Nanobody design against a Rhizobium DUF6894 protein

The surface covered by the binder combines a helix, neighbouring strands and an acidic stretch of chain on a DUF6894 domain-containing protein from an unclassified Rhizobium. All structures and binding effects described here come from computation, and experiments might show otherwise.

Target sequence, possibly one domain of the protein: MPIYFLHIRHSDSVDEDLEGASFDTLDEATSNAAGALRELVAQNLRAARQIDIYGIEITDPTGAVVASVSVEDAVLRELYQKDR

Starting nanobody: QVQLVESGGGSVQAGGSLRLSCAASGNTYGLLTMGWFRQAPGKEREGVAALRIFFNRTYYADSVKGRFTVSLDNAKNTVYLQMNSLKPEDTALYYCAAAERMRRYSPLSPEQYNYWGQGTQVTVSA

This is the structural model for those sequences.
Amino acid sequence: MPIYFLHIRHSDSVDEDLEGASFDTLDEATSNAAGALRELVAQNLRAARQIDIYGIEITDPTGAVVASVSVEDAVLRELYQKDR
Amino acid sequence: QVQLVESGGGSVQAGGSLRLSCAASGNTYGLLTMGWFRQAPGKEREGVAALRIFFNRTYYADSVKGRFTVSLDNAKNTVYLQMNSLKPEDTALYYCAAAERMRRYSPLSPEQYNYWGQGTQVTVSA
Repeated sequence: MPIYFLHIRHSDSVDEDLEGASFDTLDEATSNAAGALRELVAQNLRAARQIDIYGIEITDPTGAVVASVSVEDAVLRELYQKDR
Repeated sequence: QVQLVESGGGSVQAGGSLRLSCAASGNTYGLLTMGWFRQAPGKEREGVAALRIFFNRTYYADSVKGRFTVSLDNAKNTVYLQMNSLKPEDTALYYCAAAERMRRYSPLSPEQYNYWGQGTQVTVSA
């Protein structure tokens, strides 16, 4: 299974994913990233707390960016999508 | 501020089981990593098990792999360490730790974490 690295983007820095994880496909890695962003947003909304996370950049083992997921897209996609 | 309270420690004979709990309270919304550490007398604190909550990933020290399981109950903001097939070498003070960032450290490295509990003692007799 391919390994992808899911880096968390803040306004002025990046939390690097040093361990990575195996996924069957890039689409699965992207879905995992989106789910993580939605969970973070939900937790901070409950507390009315600002977060400084804007998205996730996904890289392969060579360091190439192969996808990215914004907080806006992750949240709006789930809120307005009824059934998959 | 996050407060961590461990419980579930105690004495058990070799081969037995214990389940440790770590209840997180305060501003817990944004914790990205939680882990379990232990320190035996005269030894350095070592990482035992960890959870990258953001990506739902678990990590274990080789010495406990297959015997210990870390898990999270999001509804209770509580992390658990199920410890099976305990050995006298597992005797230590067990600490819970948490972090709001992934940082540039291993999830089993103490430098990863900025919140710590006071510890719960586990004693495994032969």

Residues are numbered sequentially along each chain, without an antibody numbering scheme. Initially, the binder's CDR1 reaches target Asn44 and Arg49, CDR2 sets Phe54 and Phe55 against a hydrophobic patch, and CDR3 lies along target Asp15 to Glu19. Each variant changes the binder and is compared with the current lead, at first the starting nanobody.

The variant p.Tyr29Arg + p.Leu32Phe + p.Phe55Asn + p.Arg57Ser is predicted to bind far more weakly, and no reliable complex emerges. In the current lead, Tyr29 hydrogen-bonds to target Arg49, Leu32 grazes Ile8, Phe55 rests against Leu6, Ile8, Ala36 and Ile56, and Arg57 pairs with Asp17. Charge repulsion near Arg49 and lost hydrophobic contact are both plausible causes.

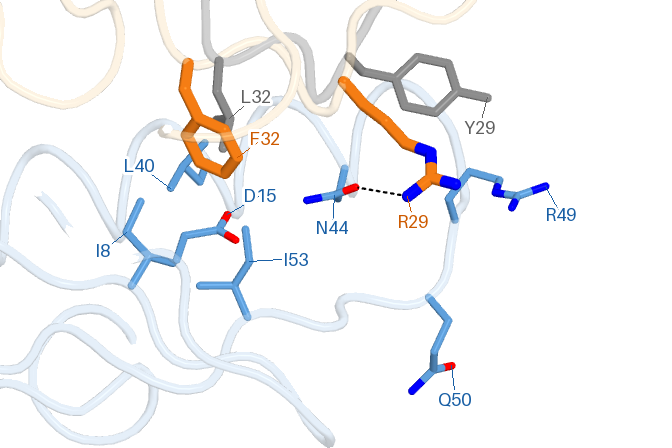
The binder's p.Tyr29Arg + p.Leu32Phe near target Ile8, Asn44 and Arg49, with old side chains gray, new ones orange and target residues blue. In every panel, a dashed line is a polar contact in that particular model; the text follows the consensus of the predictions, so the two can differ.

With p.Phe54Gly + p.Arg57Phe + p.Tyr59Ile + p.Met102Leu, predicted affinity falls steeply and the binder's placement is uncertain. Glycine removes the ring lying against target Ile8, Ala36, Leu37, Leu40 and Ile56, while phenylalanine cannot keep the salt bridge to Asp17. The contacts of Tyr59 with target Glu19 and of Met102 around Asp15 may also suffer.

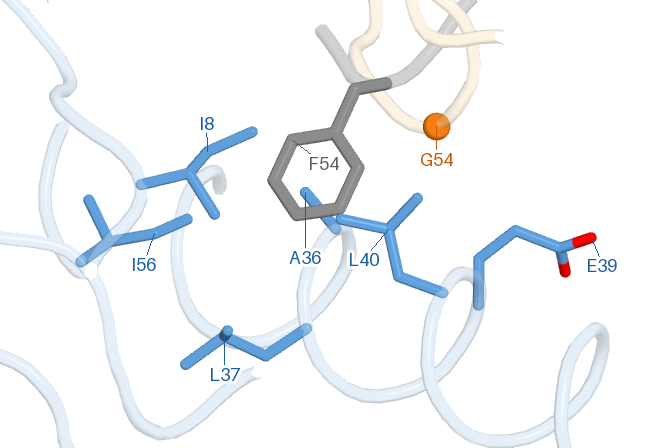
Position of p.Phe54Gly beside target Ile8, Ala36, Leu37 and Leu40.

On its own, p.Tyr29Glu is predicted to improve binding. The CDR1 tyrosine touched target Asn44 and Arg49; the glutamate forms a salt bridge with Arg46, lies against Gln43 and Ala47, and makes backbone hydrogen bonds to Gln43 and Arg49. An acid probably suits this basic end of the helix. CDR2 also adjusts: Phe54 trades target Ile8 and Leu37 for Glu39 and Gln43, Phe55 gains a backbone hydrogen bond to Asn32, and Arg52 loses its pairing with Glu19. This variant becomes the current lead.

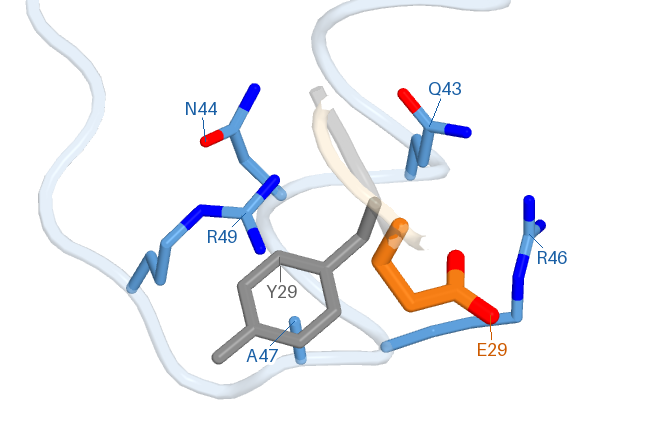
The change p.Tyr29Glu near target Gln43, Arg46, Ala47 and Arg49.

The combination p.Phe55Trp + p.Arg101Met + p.Ser106Asp + p.Pro107Phe is predicted to bind much worse, without a dependable docking arrangement. Tryptophan may be too large for the hydrophobic site of Phe55. Methionine gives up Arg101's salt bridge to target Asp15 and hydrogen bonds to His10 and Ser13. Aspartate also puts negative charge where Ser106 and Pro107 met target Glu19.

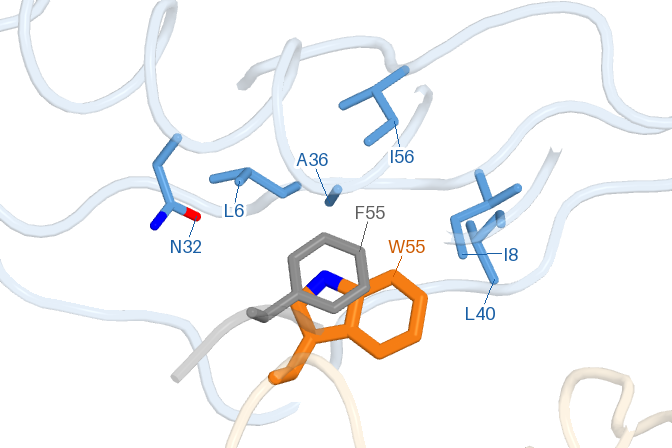
Position of p.Phe55Trp among target Leu6, Ile8, Ala36 and Ile56.

Predicted affinity drops sharply for p.Glu29Gln + p.Phe54Arg + p.Arg104Lys, and the model cannot place the binder with confidence. Glutamine lacks the charge that paired with target Arg46, and arginine brings a long, charged chain to the partly hydrophobic helix face at Ala36 and Leu40. Lysine might preserve Arg104's salt bridge to target Glu16, but its own effect is unknown.

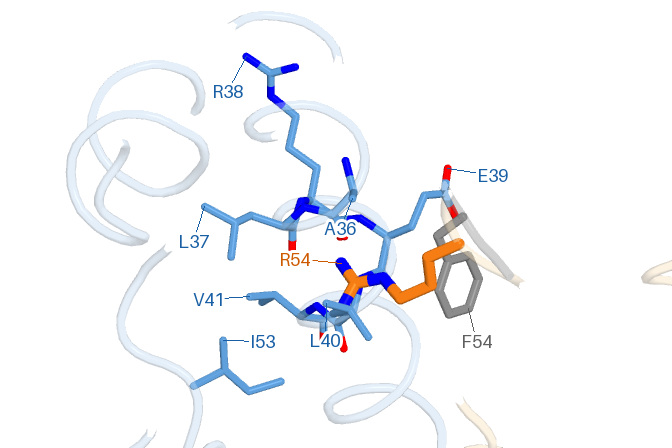
The change p.Phe54Arg, overlaid on the earlier design's pose, near target Ala36, Glu39 and Leu40.

The variant p.Glu29Ser + p.Met102Arg + p.Tyr105Arg + p.Asn114Asp is predicted to bind more weakly. Ser29 hydrogen-bonds to target Arg49, but the Arg46 salt bridge is gone. Arg102 acquires a salt bridge to target Asp15 while Arg101 loses its own, suggesting that the added charge merely replaces an existing partner. Position 105 only brushes the target before and after, and position 114 makes no lasting contact.

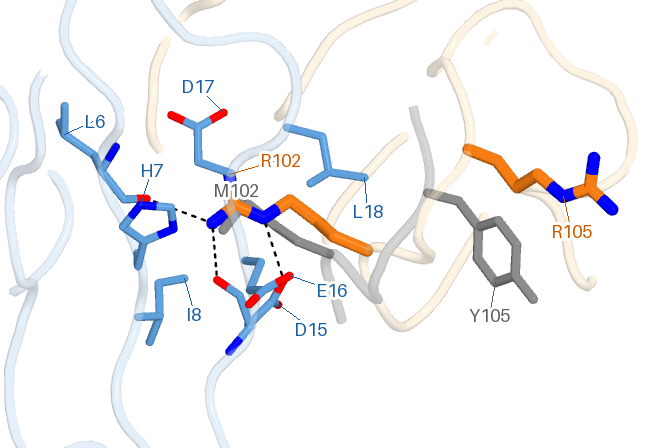
The changes p.Met102Arg + p.Tyr105Arg near target Leu6, Asp15, Asp17 and Leu18.

Together, p.Phe55Ser + p.Arg104Phe + p.Ser106Asn are predicted to impair binding severely, leaving no trustworthy binding geometry. Serine is too small and polar to replace the ring against target Leu6 and Ile8, and Phe104 cannot form a salt bridge with Glu16. Either loss could matter, as could disturbing Ser106's hydrogen bond to target Glu19.

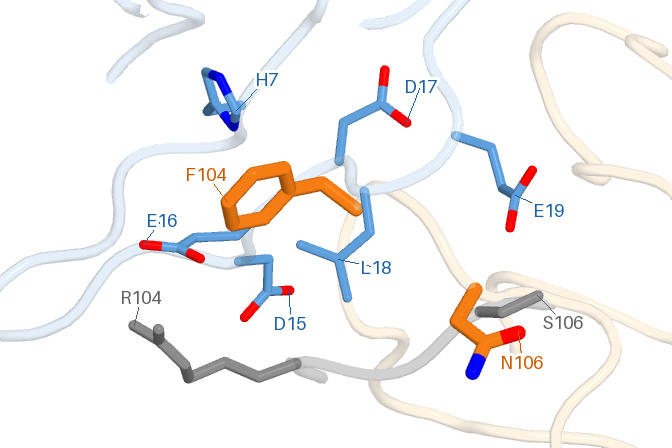
The changes p.Arg104Phe + p.Ser106Asn, overlaid on the earlier design's pose, beside target Glu16, Leu18 and Glu19.

The pair p.Phe55Leu + p.Arg101Lys is predicted to bind far worse, and its orientation on the target is unresolved. Leucine stays hydrophobic and lysine stays positive, so shape seems to matter at one or both sites. Leucine lacks the flat ring that reaches target Leu6, Ile8, Ala36 and Ile56, and lysine lacks the branched tip that can engage His10, Ser13 and Asp15 together.

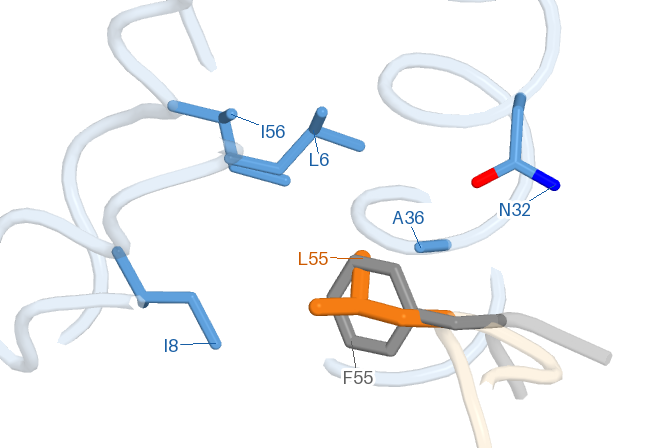
Position of p.Phe55Leu among target Leu6, Ile8, Ala36 and Ile56.

With p.Phe54Asn + p.Arg103Tyr, predicted affinity rises. Asn54 gives up the ring's contact with target Ala36, stays against Glu39 and Leu40, and adds a hydrogen bond to Gln43. Where Arg103 hardly reached target Glu16, Tyr103 lies against Ile8 and Asp15 through Asp17 and hydrogen-bonds to the Leu6 backbone. Binder Leu31 gains a backbone hydrogen bond to target Gln43, while Arg101 loosens from His10 and Ser13. Either change could be responsible, and both enter the current lead.

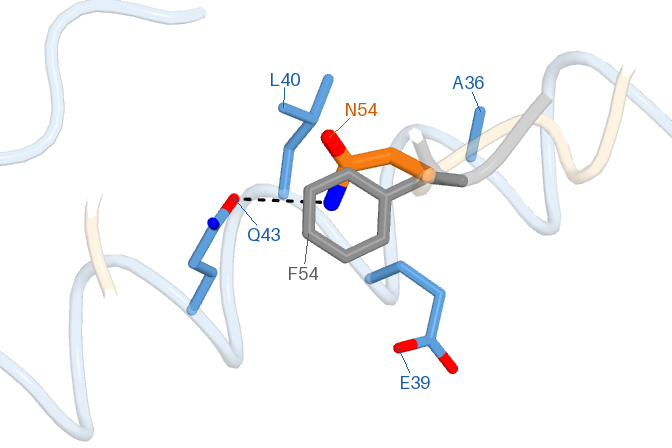
The change p.Phe54Asn beside target Ala36, Glu39, Leu40 and Gln43.

The variant p.Leu31His + p.Asn54Gln + p.Ser106Lys is predicted to bind more tightly. The longer Gln54 keeps the hydrogen bond to target Gln43 and reaches Ala36. His31 exchanges a backbone bond to Gln43 for contact with target Ile53. Lys106 drops serine's hydrogen bond to target Glu19 and settles against Leu18, presumably through its hydrocarbon stem. Binder Arg101 recovers target His10, and Arg52 bonds to the Leu6 backbone as Tyr103 lets go of it. All three changes are carried forward, their separate contributions unknown.

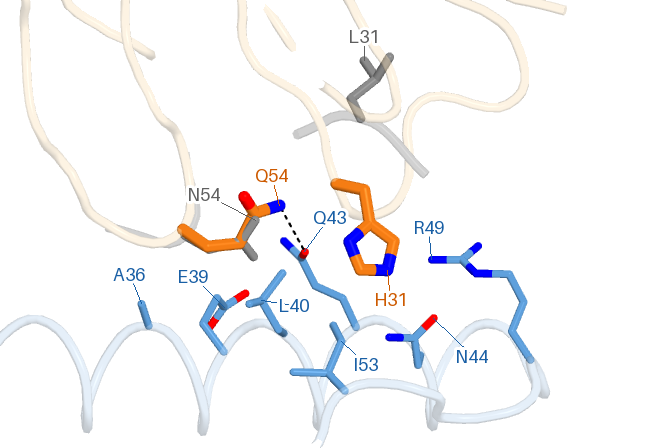
The changes p.Asn54Gln + p.Leu31His near target Ala36, Leu40, Gln43 and Ile53.

Predicted affinity falls a long way with p.Tyr59Phe + p.Lys106Asn. Phe59 still meets target Glu19 as the tyrosine did, but Asn106 loses the Leu18 contact. Nearby, binder Tyr105 loses a backbone hydrogen bond to target Glu19, and Arg101 has less contact with Asp15. This suggests a loosened CDR3, although the missing tyrosine hydroxyl may contribute.

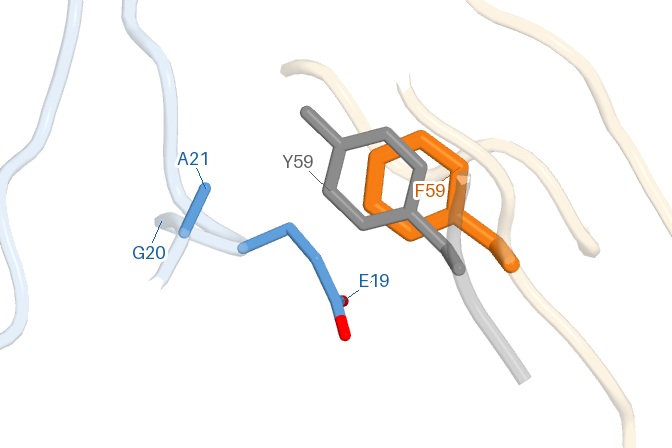
The change p.Tyr59Phe beside target Glu19, Gly20 and Ala21.

The combination p.His31Leu + p.Gln54Asn + p.Tyr103Arg + p.Tyr105Phe is predicted to bind better. Leu31 and Glu29 recover their backbone hydrogen bonds to target Gln43, and Asn54 keeps its own bond to that residue. Arg103 retains the main-chain pairing with target Glu16. Phe105 keeps the tyrosine's main-chain bonds to target Glu16 and Leu18, though not Glu19, and still rests against Asp17 and Glu19. The restored Gln43 bonds may help, but no change is tested alone. This becomes the current lead, so the earlier gains do not make His31, Gln54 or Tyr103 necessary.

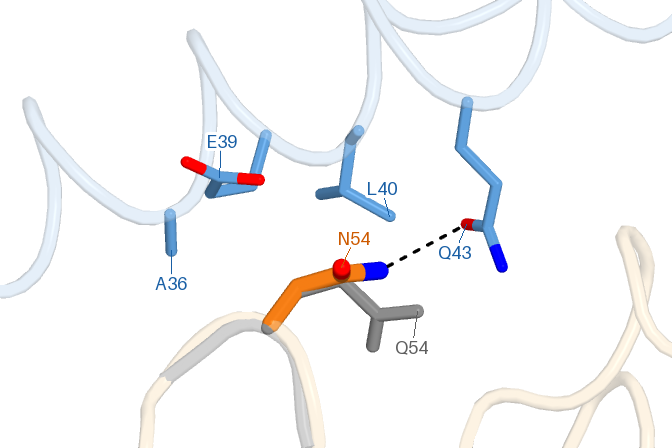
The change p.Gln54Asn beside target Ala36, Glu39, Leu40 and Gln43.

By itself, p.Lys106Pro is predicted to impair binding greatly. Lysine lay against target Leu18, whereas proline only skims Leu18 and Glu19. Further along CDR3, Arg101 loses contact with target His10 and its salt bridge to Asp15. Proline restricts the backbone and has no amide hydrogen, so it probably distorts the loop as well as shortening the side chain.

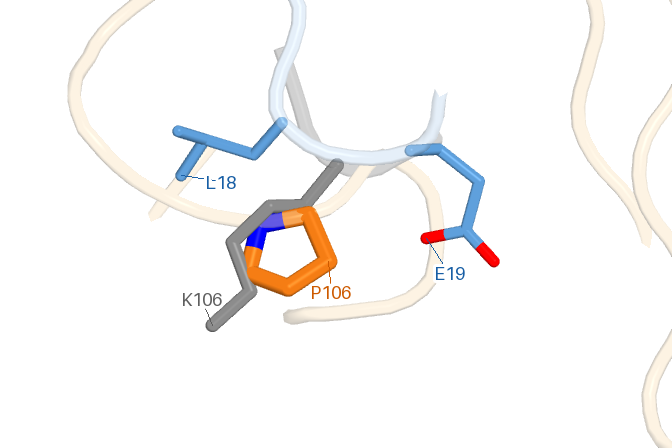
The change p.Lys106Pro next to target Leu18 and Glu19.

The variant p.Glu29Val + p.Arg103Asn + p.Phe105Val is predicted to bind much more weakly. Val29 touches target Gln43 and Ala47 but cannot pair with Arg46, and both it and Leu31 lack the former backbone bonds to Gln43. Asn103 and Val105 preserve the main-chain pairing, though valine contacts target Asp15 and Glu16 instead of Asp17 and Glu19. That pairing evidently cannot make up for the other losses.

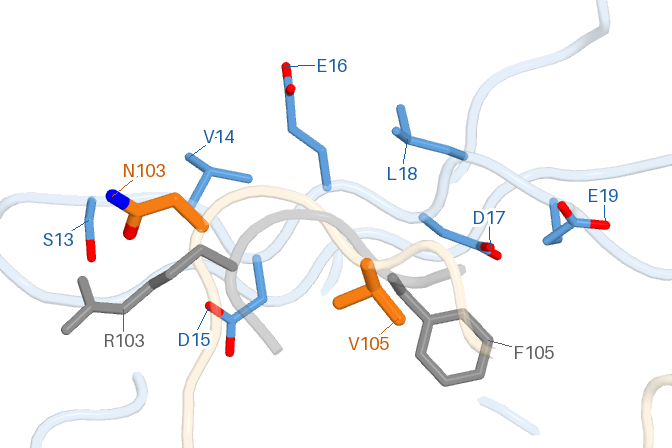
The changes p.Phe105Val + p.Arg103Asn along target Asp15 to Glu19.

For p.Glu29Phe + p.Arg52Leu, predicted affinity falls heavily. Phe29 meets only target Ala47, abandoning Arg46 and Gln43, and Leu31 also loses its Gln43 bond. Arg52 formed a salt bridge with target Asp17 and a hydrogen bond to the Leu6 backbone; leucine makes no persistent contact. Hydrophobic groups appear to be poor substitutes at one or both of these charged sites.

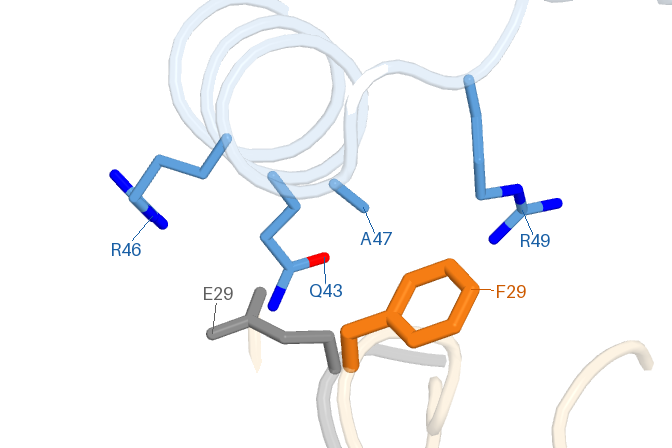
The change p.Glu29Phe near target Gln43, Arg46, Ala47 and Arg49.

The set p.Leu31Asp + p.Phe55Glu + p.Arg57Asn + p.Pro107Val is predicted to bind far worse and yields no credible complex. Glu55 would put a charge into the target's hydrophobic patch, which is likely costly. Asn57 may be too short to reach the target's Ser22 backbone and Phe23, which Arg57 now contacts. Leu31's bond to target Gln43 and Pro107's contact with Glu19 are also at stake.

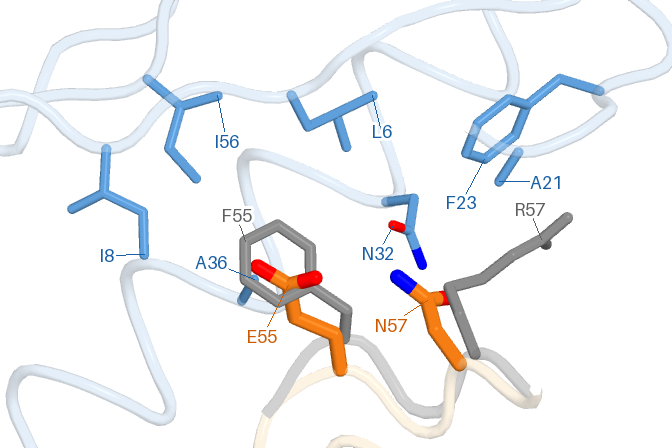
The changes p.Phe55Glu + p.Arg57Asn, overlaid on the earlier design's pose, near target Leu6, Ile8, Phe23 and Ile56.

The single change p.Tyr59Arg is predicted to impair binding. Arginine keeps the tyrosine's contact with target Glu19 and adds a salt bridge, so the contacts do not explain the decline. Possibly an exposed ion pair is worth less here than a rigid aromatic ring.

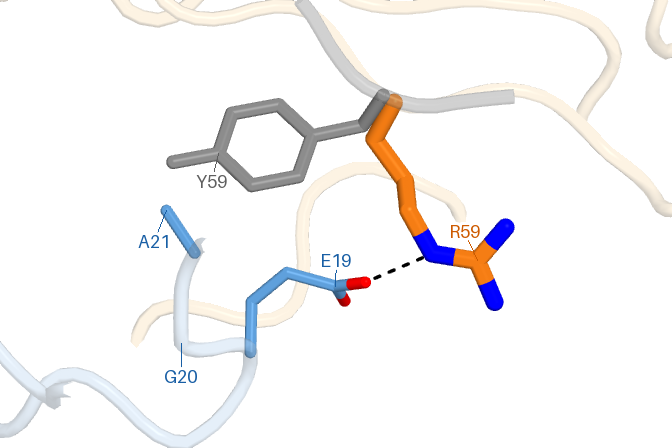
The change p.Tyr59Arg beside target Glu19, Gly20 and Ala21.

With p.Leu32Phe + p.Asn54Arg + p.Arg57Ala + p.Pro107Lys, predicted affinity falls drastically and no convincing placement is found. Arg54 may be too bulky for asparagine's place by target Glu39, Leu40 and Gln43, and Ala57 cannot reach as arginine did toward Ser22 and Phe23. The variant also enlarges Leu32, which only brushed the helix, and removes the proline against target Glu19.

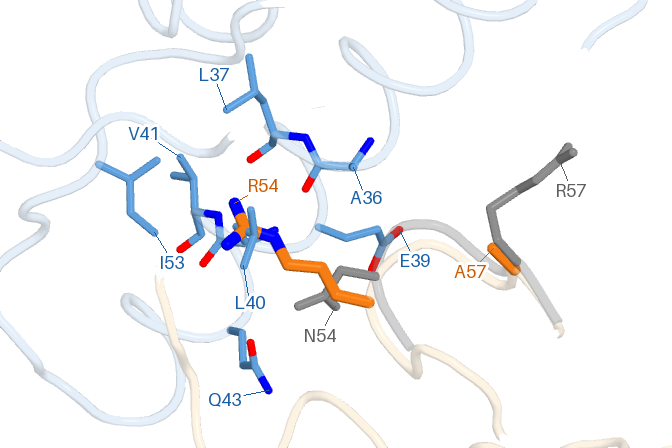
The changes p.Asn54Arg + p.Arg57Ala, overlaid on the earlier design's pose, with target Glu39, Leu40 and Gln43.

The variant p.Glu29Ser + p.Asn54Phe + p.Phe105Pro + p.Pro107Leu is predicted to bind far more weakly. The hydrogen bonds from binder positions 29, 31 and 54 to target Gln43 disappear, along with the Arg46 salt bridge. Pro105 still touches target Glu16 but loses the main-chain bonds to Glu16 and Leu18. Phe54's wider helix contact and Leu107's new backbone bond to target Glu19 apparently do not compensate.

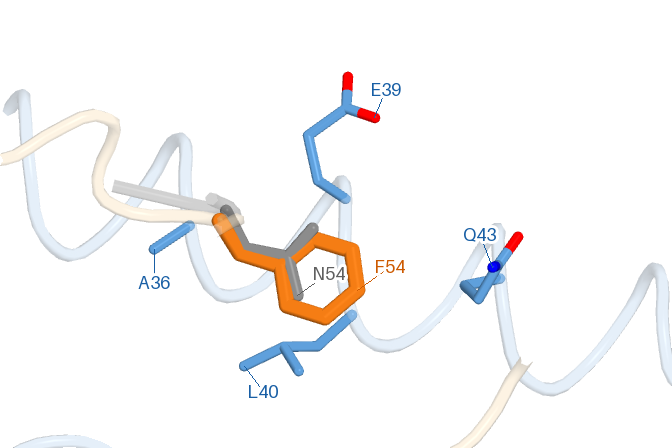
The change p.Asn54Phe beside target Ala36, Glu39, Leu40 and Gln43.

The best design overall is the current lead, which differs from the start by p.Tyr29Glu + p.Phe54Asn + p.Tyr105Phe + p.Ser106Lys. It is predicted to bind far more tightly than the starting nanobody, and its interface is modelled with confidence.

Final sequence: QVQLVESGGGSVQAGGSLRLSCAASGNTEGLLTMGWFRQAPGKEREGVAALRINFNRTYYADSVKGRFTVSLDNAKNTVYLQMNSLKPEDTALYYCAAAERMRRFKPLSPEQYNYWGQGTQVTVSA

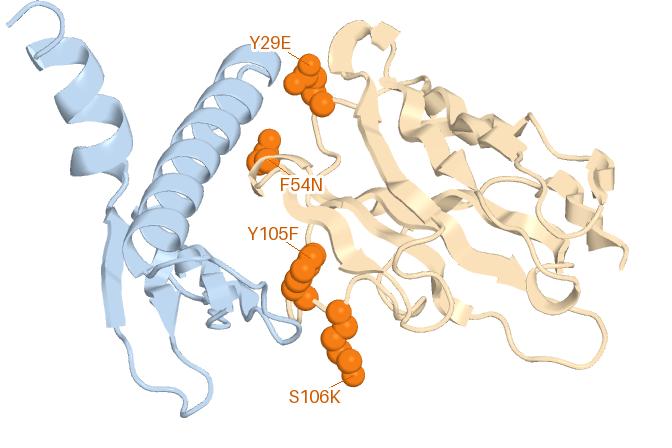
The whole final complex, with the target pale blue, the binder pale orange and side chains that differ from the start as orange spheres.

Along the target's helix, the predictions favor glutamate at binder position 29 to pair with Arg46, the only gain traced to a single change. They also favor a neutral amide at position 54 and backbone bonds from CDR1 to hold target Gln43. For the hydrophobic patch of Leu6, Ile8, Ala36 and Ile56, they favor binder Phe55: every variant replacing it loses a reliable fit, though always alongside other changes.

Along the acidic stretch, the predictions favor keeping binder Arg101, Arg104 and Arg52 opposite target Asp15, Glu16 and Asp17, respectively, with Arg57 reaching Ser22 and Phe23. Binder positions 103 and 105 supply main-chain pairing, with an aromatic ring preferred at 105, while Lys106 rests against target Leu18 and Tyr59 and Pro107 against Glu19. The predictions argue against proline at 106 and, less directly, proline at 105, arginine or glycine at 54 and loss of the acid at 29. Extra positive charge is not automatically useful on this acidic surface, as arginine at 59 shows.